# Mutating a minibinder against a bacterial short-chain dehydrogenase

The target was a bacterial short-chain dehydrogenase.

Target sequence: MSKTIVVTGTATGMGRAIVKKFAAEGWNVVATVRKEADLTVHDELERVRTLLLDVDDEQAAGSFAQTAVEQFGQVDVLVNNAGFYQMGPVEVSSMDQIHRQFQTNVFGLIALSRAFLPIFRAQRSGTIINISSLTAEQGYPYSAVYAASKAAVAALSEGMSLEVAAFGIAVKAVLPGQHSTRIFTKIDIAQDVPADYQAGIDAFFSKNAPTGSDPSITADVVYRAAVDGDNTKVRYYSAPDSAAIPRAKQILGTDGYWAEFRNAVLAKPSPLFTALIPAPGEQPIDWQIS

Starting binder sequence: NKDLDDAKKMFKIIDEADDLDDDEVDNKTLDLFNKLAKAKIAAGAAPGFFYKFLPKVVELFKIKEEGDSDENIKKRKKIQDEILKDFQ

Modelled complex:
């Protein structure tokens, strides 16, 4: 019997790539989209059932979980991928923007996990895979609220994995790199930035410009997390830059790593930092840390 | 003017896109956006240029998602002209 995955936020980007990957691997896929117009986005794929879900509607999580099971008779993996990026200095990120960031990236993920955990506990099997970010390993300027939301996801994953391990359930977090998938369509930008911030923003983004990505790379890591049978590993890194951070922290210590990162942001990277943290897209780097 | 040519190329990619979630459309637009932003910031001519430029390109995508009505084409053209002024 083929296994079944549920994936949220699949109309675009990484979510679409995850659906494609698992369908190609012969899985049954329950894919969610937020808009009725997107219900046909996966029609060319076999074994994919596309359902409406807005993860911000916490009350829908329970009935959705039941409907998802009904599509193929079981659910083996839940991927909490729905999310978006809020950008700007914290000072001028409106509280409405901040609330929306956490509602989608954190509270919606929690609500859906709460709905699936009783099902997985009764099965004595199941895997939750949460899409976090390298920003869970360190904060970034001008995306600190986003980074906070993704750090919350990573911490939730670790705590939940310990709670449910005795039930045969795994909870994992996938941490993509600084690659910006679909930045022009999945970004909420703070307005009216004071002039005092402008030079710092220019300096930061001239050194750390968003880069394009191949979302299939992260989809491959999500697939490995789903099938590797490792119920103890929580953090999976899907890019060279995200994978390098924990290694650099191990080498430098937490305070030493932070001092290097701070210097890279506020001045320029040291030769040591440059040797430890690859620029996005650089080769040859073994970015798969086990 | 190389920067003007790159900006116009970016507009053409967006204007002609059938699917804004196409990897080629997204990656090419981002590559051109980054090139233009870096050139302008390196020149030091306009502090805060990244933060002014990004929302304009995001708005071009939003209007394109709404469809190619005559009104929407005019709205995109207005924003495109605003962007081009920064690279003249």
């Amino acid at each position: 019997m083929s296994k079944t995955i549920v994936v949220t936020g699949t109309a675009t980007g990484m979510g679409r790539a995850i659906v494609k990957k698992f369908a190609a691997e012969g899985w049954n896929v329950v894919a969610t989209v937020r808009k009725e117009a997107d219900l046909t986005v996966h029609d060319e794929l076999e074994r994919v059932r596309t359902l409406l879900l807005d993860v911000d509607d916490e009350q829908a999580a329970g009935s959705f979980a039941q409907t998802a099971v009904e599509q193929f008779g079981q659910v083996d993996v839940l991927v909490n991928n729905a999310g978006f990026y809020q950008m700007g200095p914290v000072e001028v990120s409106s509280m409405d923007q901040i609330h929306r960031q956490f509602q989608t990236n954190v509270f919606g993920l929690i609500a859906l996990s709460r709905a699936f955990l009783p099902i997985f506990r009764a099965q004595r099997s199941g895997t939750i895979i949460n899409i976090s970010s390298l920003t869970a390993e360190q904060g970034y300027p001008y995306s600190a609220v986003y980074a906070a939301s993704k750090a919350a996801v990573a911490a939730l994953s670790e705590g939940m994995s310990l709670e449910v391990a005795a039930f045969g359930i795994a909870v994992k977090a996938v941490l993509p790199g600084q690659h910006s998938t679909r930045i022009f369509t999945k970004i909420d930008i703070a307005q009216d930035v004071p002039a005092d911030y402008q030079a710092g923003i220019d300096a930061f983004f001239s050194k750390n410009a968003p880069t394009g990505s191949d979302p299939s790379i992260t989809a491959d890591v999500v697939y490995r997390a789903a099938v590797d049978g490792d119920n103890t590993k929580v953090r999976y890194y899907s890019a060279p830059d995200s994978a390098a951070i924990p290694r650099a922290k191990q080498i430098l210590g937490t305070d030493g790593y932070w001092a290097e990162f701070r210097n890279a942001v506020l001045a320029k990277p040291s030769p040591l930092f440059t040797a430890l943290i690859p620029a996005p897209g650089e080769q040859p780097i073994d970015w798969q840390i086990s | 003017n190389k920067d003007l040519d790159d900006a116009k190329k970016m507009f053409k990619i967006i204007d002609e896109a059938d699917d804004l979630d196409d990897d080629e459309v997204d990656n090419k637009t981002l590559d051109l956006f980054n090139k233009l932003a870096k050139a302008k910031i390196a020149a030091g001519a306009a502090p805060g240029f990244f933060y002014k430029f990004l929302p304009k390109v995001v708005e071009l995508f939003k209007i394109k998602e709404e469809g190619d009505s005559d009104e929407n084409i005019k709205k995109r053209k207005k924003i495109q002209d605003e962007i081009l002024k920064d690279f003249q």

Nothing was measured in a laboratory: all structures and outcomes were computed predictions.

## Round 1: E24K and V57T

With E24K and V57T, the binder scored about level with the start, which remained the working design. Binder position 24 made no lasting target contact with either charge. In helix 3, Thr57 rested against the target's Phe184 as valine had, suggesting that a similarly shaped side chain sufficed.

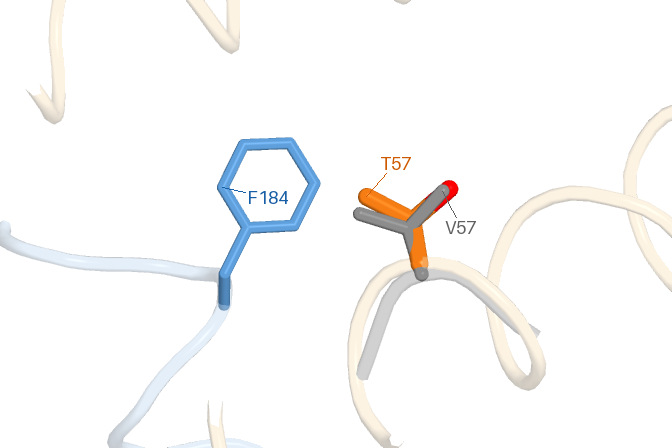
V57T beside target Phe184, with the old side chain in gray, the new one in orange and the target in blue. Dashes in these pictures mark polar contacts in a single prediction; the discussion ignores those that don't recur across predictions.

## Round 2: F50Y and F61Y

The pair F50Y and F61Y was predicted to bind better and entered the working design. Binder Tyr50 still lay against target Met87 and Phe205, and binder Tyr61 against target Phe184 and Thr185. Tyrosine preserved the aromatic rings, but no new hydrogen bond explained the gain, and neither mutation could be credited alone.

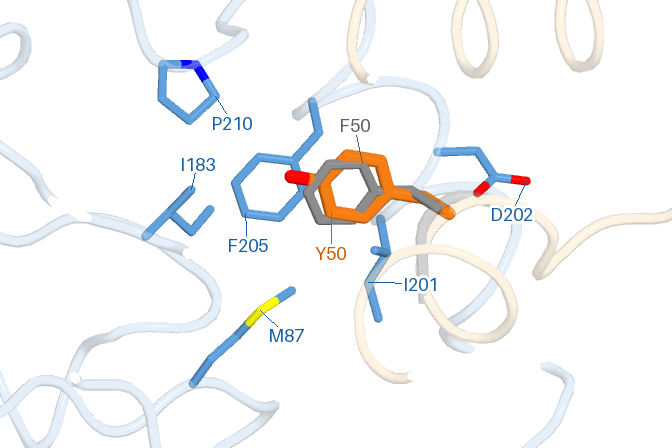
F50Y among target residues including Met87, Ile201, Asp202 and Phe205.

## Round 3: G48A and L54E

Combining G48A with L54E put the variant far behind in the prediction, and both were dropped. The binder could no longer be placed reliably. Its Leu54 had nestled among target Met87, Ile183, Phe184 and Ile189, a hydrophobic patch where burying a carboxylate would probably be costly. Alanine may also have strained the loop where binder Gly48 hydrogen-bonded through its backbone to target Asp202.

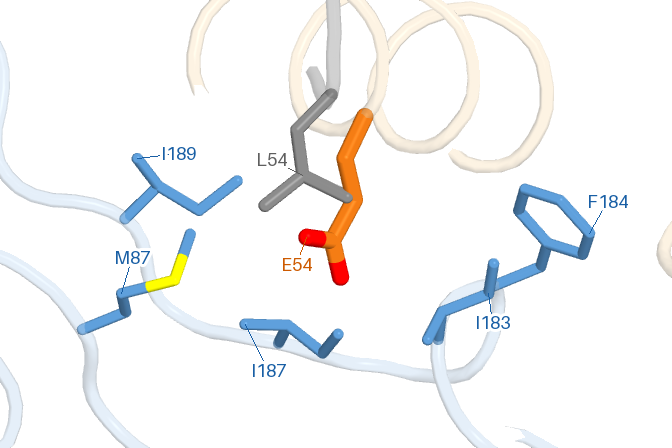
L54E with target Met87, Ile183, Phe184, Ile187 and Ile189.

## Round 4: Y51M

Y51M scored above the working design and was kept. Binder Tyr51 had hydrogen-bonded to the backbones of target Met87 and Ala190. Methionine gave up those bonds and several packing contacts, stayed against target Met87 and Ile201, and reached Gln198. A flexible, nonpolar chain perhaps fitted this site more comfortably than a rigid ring, despite having fewer partners.

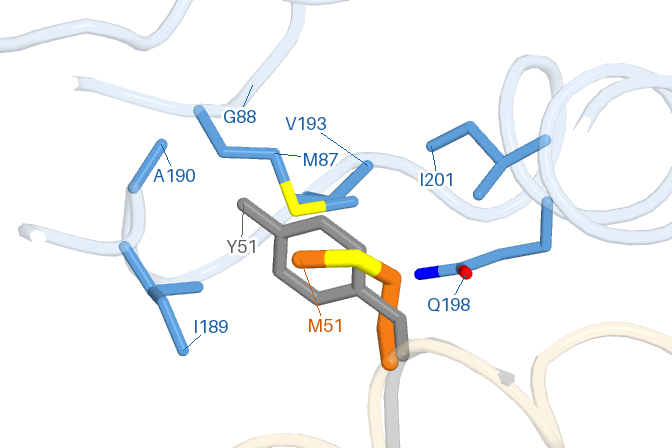
Y51M among target residues including Met87, Ala190, Gln198 and Ile201.

## Round 5: F49I

F49I was predicted to bind worse and was set aside. Either residue met the target only through a backbone hydrogen bond to Asp202, so the side chain probably acted indirectly. Distant contacts also shifted: binder Asp19 lost its salt bridge to target Arg16, while target Thr12 and Gly13 passed from binder Asp21 to Asp22 and Asp23.

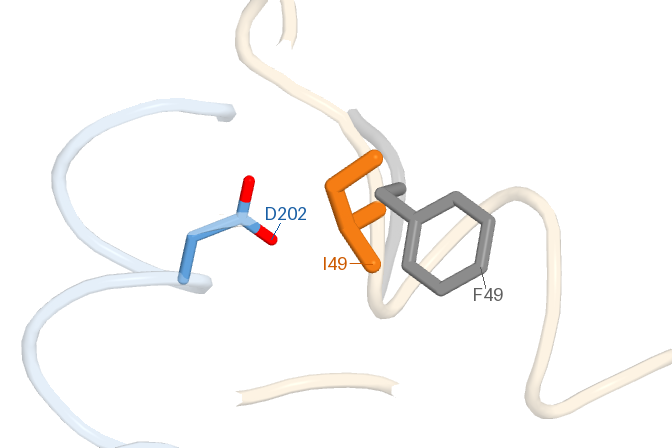
F49I beside target Asp202.

## Round 6: D21N and Y61D

Together, D21N and Y61D scored below the working design, which stood unchanged. Binder Asp21 had formed salt bridges with target Arg16 and Arg182. Neutral asparagine lost both, and binder Asp23 also lost its bridge to Arg182. Binder Asp61 still touched target Phe184 and Thr185, though a small charged group seemed a poorer partner for a phenyl ring. Either mutation could have caused the decline.

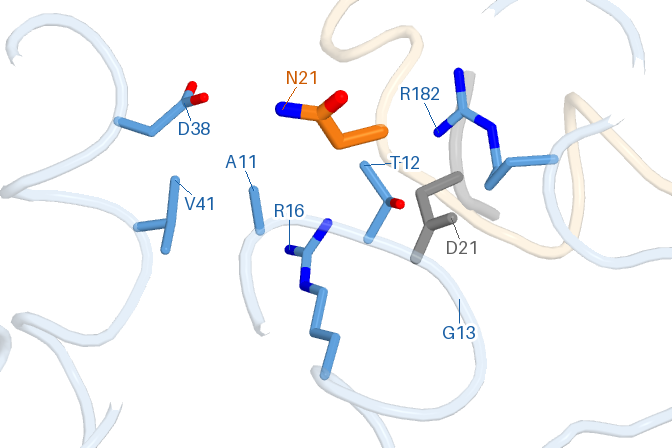
D21N among target residues including Thr12, Gly13, Arg16 and Arg182.

## Round 7: D19F, G48S, V58A and Y61F

The variant carrying D19F, G48S, V58A and Y61F came out far behind in the prediction and was discarded. With no dependable placement, only the former contacts offered clues. Binder Asp19 had paired with target Arg16, binder Gly48 had bonded to target Asp202, and binder Val58 had covered target Phe184 and Ile187. Lost charge, loop freedom and hydrophobic bulk may all have contributed, while Y61F merely restored the starting residue.

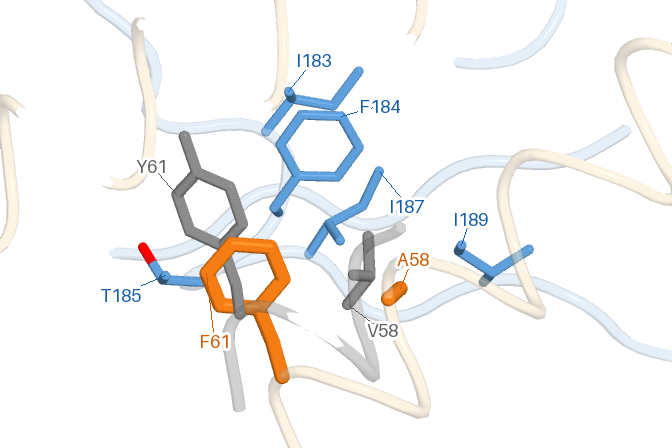
V58A and Y61F with target Ile183, Phe184, Thr185, Ile187 and Ile189.

## Round 8: D23F, N34Q, Y50L and M51L

D23F, N34Q, Y50L and M51L jointly scored far below the working design, and none was retained. The binder's position became uncertain. Its Tyr50 and Met51 had shared the surface around target Met87 and Ile201, which branched leucines may have fitted poorly. Also at stake were binder Asp23's salt bridge to target Arg182 and binder Asn34's hydrogen bond to the backbone of target Pro210.

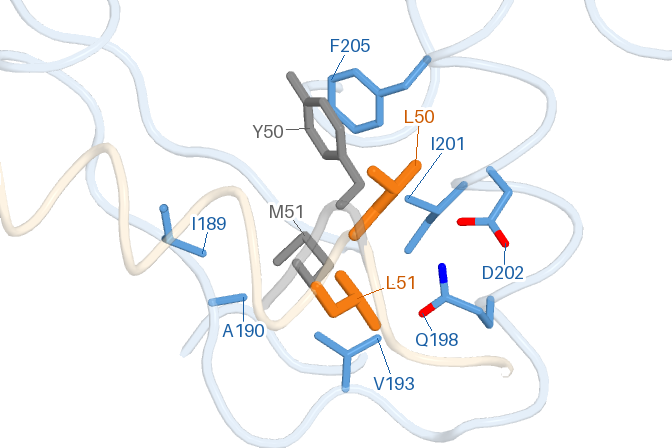
M51L and Y50L among target residues including Gln198, Ile201, Asp202 and Phe205.

## Round 9: D26Y, F33H, A46E and K74E

The set D26Y, F33H, A46E and K74E came out ahead in the prediction and joined the working design. Binder position 26 traded its salt bridge with target Arg182 for hydrogen bonds to the backbones of Thr181 and Ile183, with the tyrosine lying against Arg182 and Phe184. Binder His33 kept the contact with target Phe184, Glu46 only grazed target Asp202, and Glu74 had no persistent target partner. Tyr26, offering both a ring and a polar group, was a plausible contributor, but it was never tested alone.

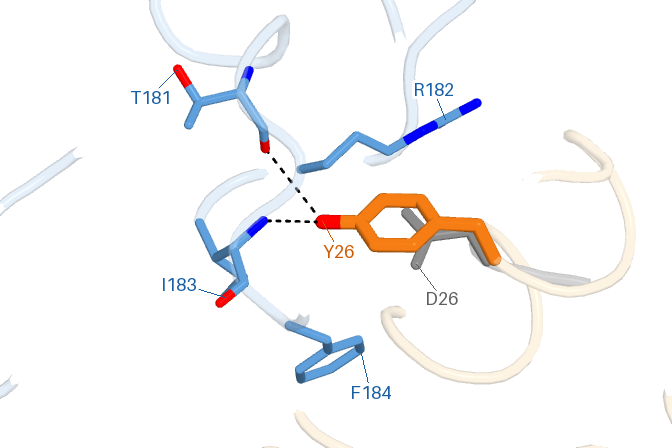
D26Y with target Thr181, Arg182, Ile183 and Phe184.

## Round 10: D23N

D23N left predicted binding essentially unchanged and was not adopted. Binder Asp23 had formed a salt bridge with target Arg182 while sitting near the like charge of target Asp214. Asparagine hydrogen-bonded to both, so the lost attraction and the relieved repulsion may have cancelled.

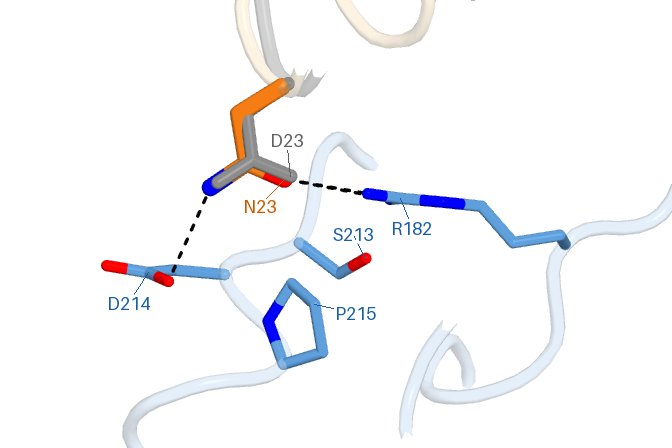
D23N with target Arg182, Ser213, Asp214 and Pro215.

## Round 11: F49L

F49L scored below the working design, so phenylalanine stayed. The backbone hydrogen bond to target Asp202 persisted, leaving the loss unexplained by contacts. Taken with F49I, the result suggested that the ring supported the start of the binder's helix 3 in a way these aliphatic chains could not.

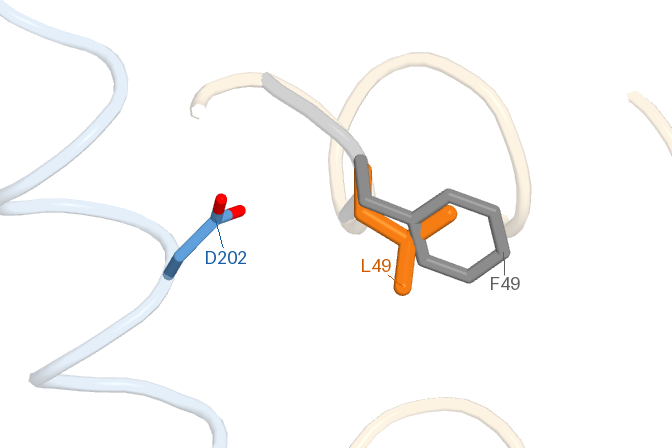
F49L beside target Asp202.

## Round 12: V57T

Tried alone, V57T was roughly tied with the working design in the prediction, and valine was retained. Both side chains leaned on target Phe184. As in round 1, the position appeared to tolerate a hydroxyl in place of a methyl group.

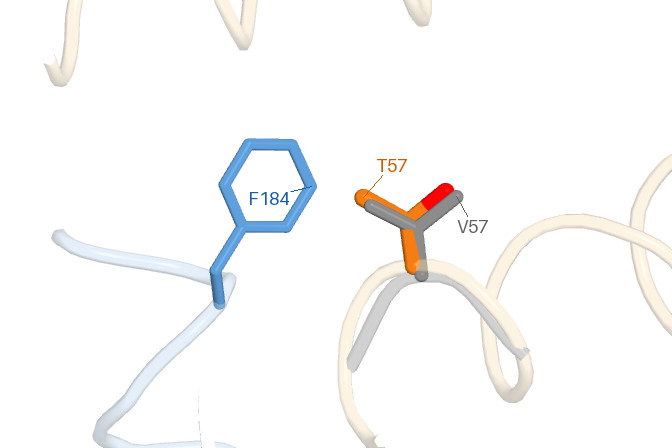
V57T beside target Phe184.

## Round 13: L30R, P47L, F49W and L54V

A binder with L30R, P47L, F49W and L54V was predicted to bind far worse and was abandoned. No trustworthy arrangement of the complex emerged. Binder Leu30 and Leu54 had both contacted target Phe184, so introducing a charge at one and shortening the other may have spoiled that hydrophobic cluster. Binder Pro47 had rested on target Gln198 and Ala199, and binder Phe49 had already proved sensitive, so no single cause could be assigned.

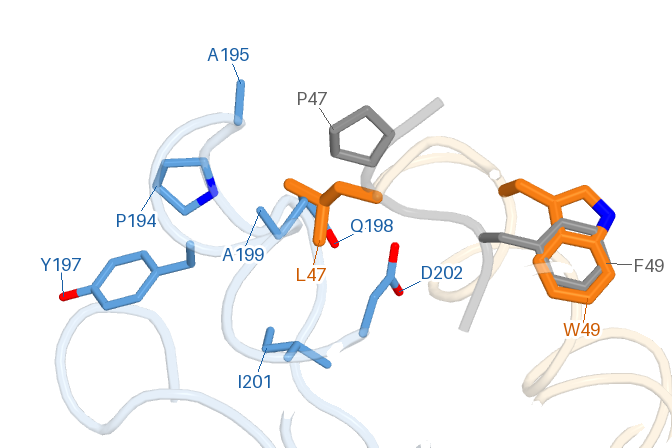
P47L and F49W, with the variant laid onto the earlier design's pose, near target residues including Gln198, Ala199 and Asp202.

## Round 14: D21Y, Y26E, F49T and Y61H

D21Y, Y26E, F49T and Y61H came out behind in the prediction and were not carried forward. Binder Tyr21 touched target Thr12 but lacked aspartate's bridges to Arg16 and Arg182. Binder Glu26 formed a bridge to target Arg182 while giving up Thr181 and Phe184. Binder Thr49 and His61 kept their predecessors' contacts, although earlier rounds had shown that position 49 could matter even so.

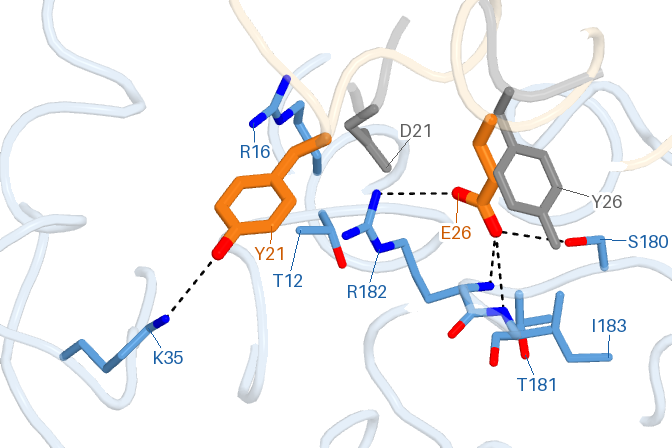
D21Y and Y26E among target residues including Thr12, Arg16, Thr181, Arg182 and Ile183.

## The resulting design

The best design overall came from round 9 and scored far above the start. It carried D26Y, F33H, A46E, F50Y, Y51M, F61Y and K74E.

Final binder sequence: NKDLDDAKKMFKIIDEADDLDDDEVYNKTLDLHNKLAKAKIAAGAEPGFYMKFLPKVVELYKIKEEGDSDENIEKRKKIQDEILKDFQ

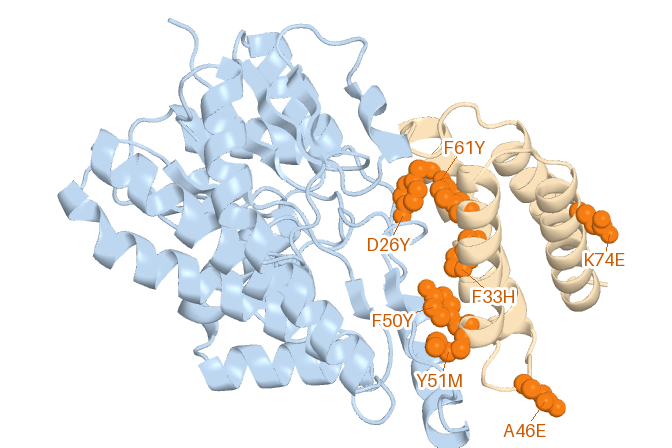
The whole final complex, with the target in pale blue, the binder in pale orange and side chains that differ from the start as orange spheres.

## What this target wanted from a binder

The predictions favored a largely hydrophobic cover over target Phe184 and its neighbours, built from binder Leu30, Leu54 and Val58 alongside the rings of Tyr26, His33 and Tyr61. Binder position 57 accepted valine or threonine. Around target Met87 and Ile201, the preferred design paired aromatic Tyr50 with flexible Met51. Target Asp202 was held by the backbone of binder residues 48 to 50, with phenylalanine favored at 49. Target Arg16 and Arg182 were met by acidic binder residues at 19 and 21, while position 23 could be neutral and polar.

The clearest change to avoid was an aliphatic replacement for binder Phe49. Less directly, because the mutations came in groups, the predictions also argued against charge at binder positions 30, 54 and 61, smaller side chains at 54 and 58, leucines at 50 and 51, replacing Gly48, and removing the acids at 19 and 21.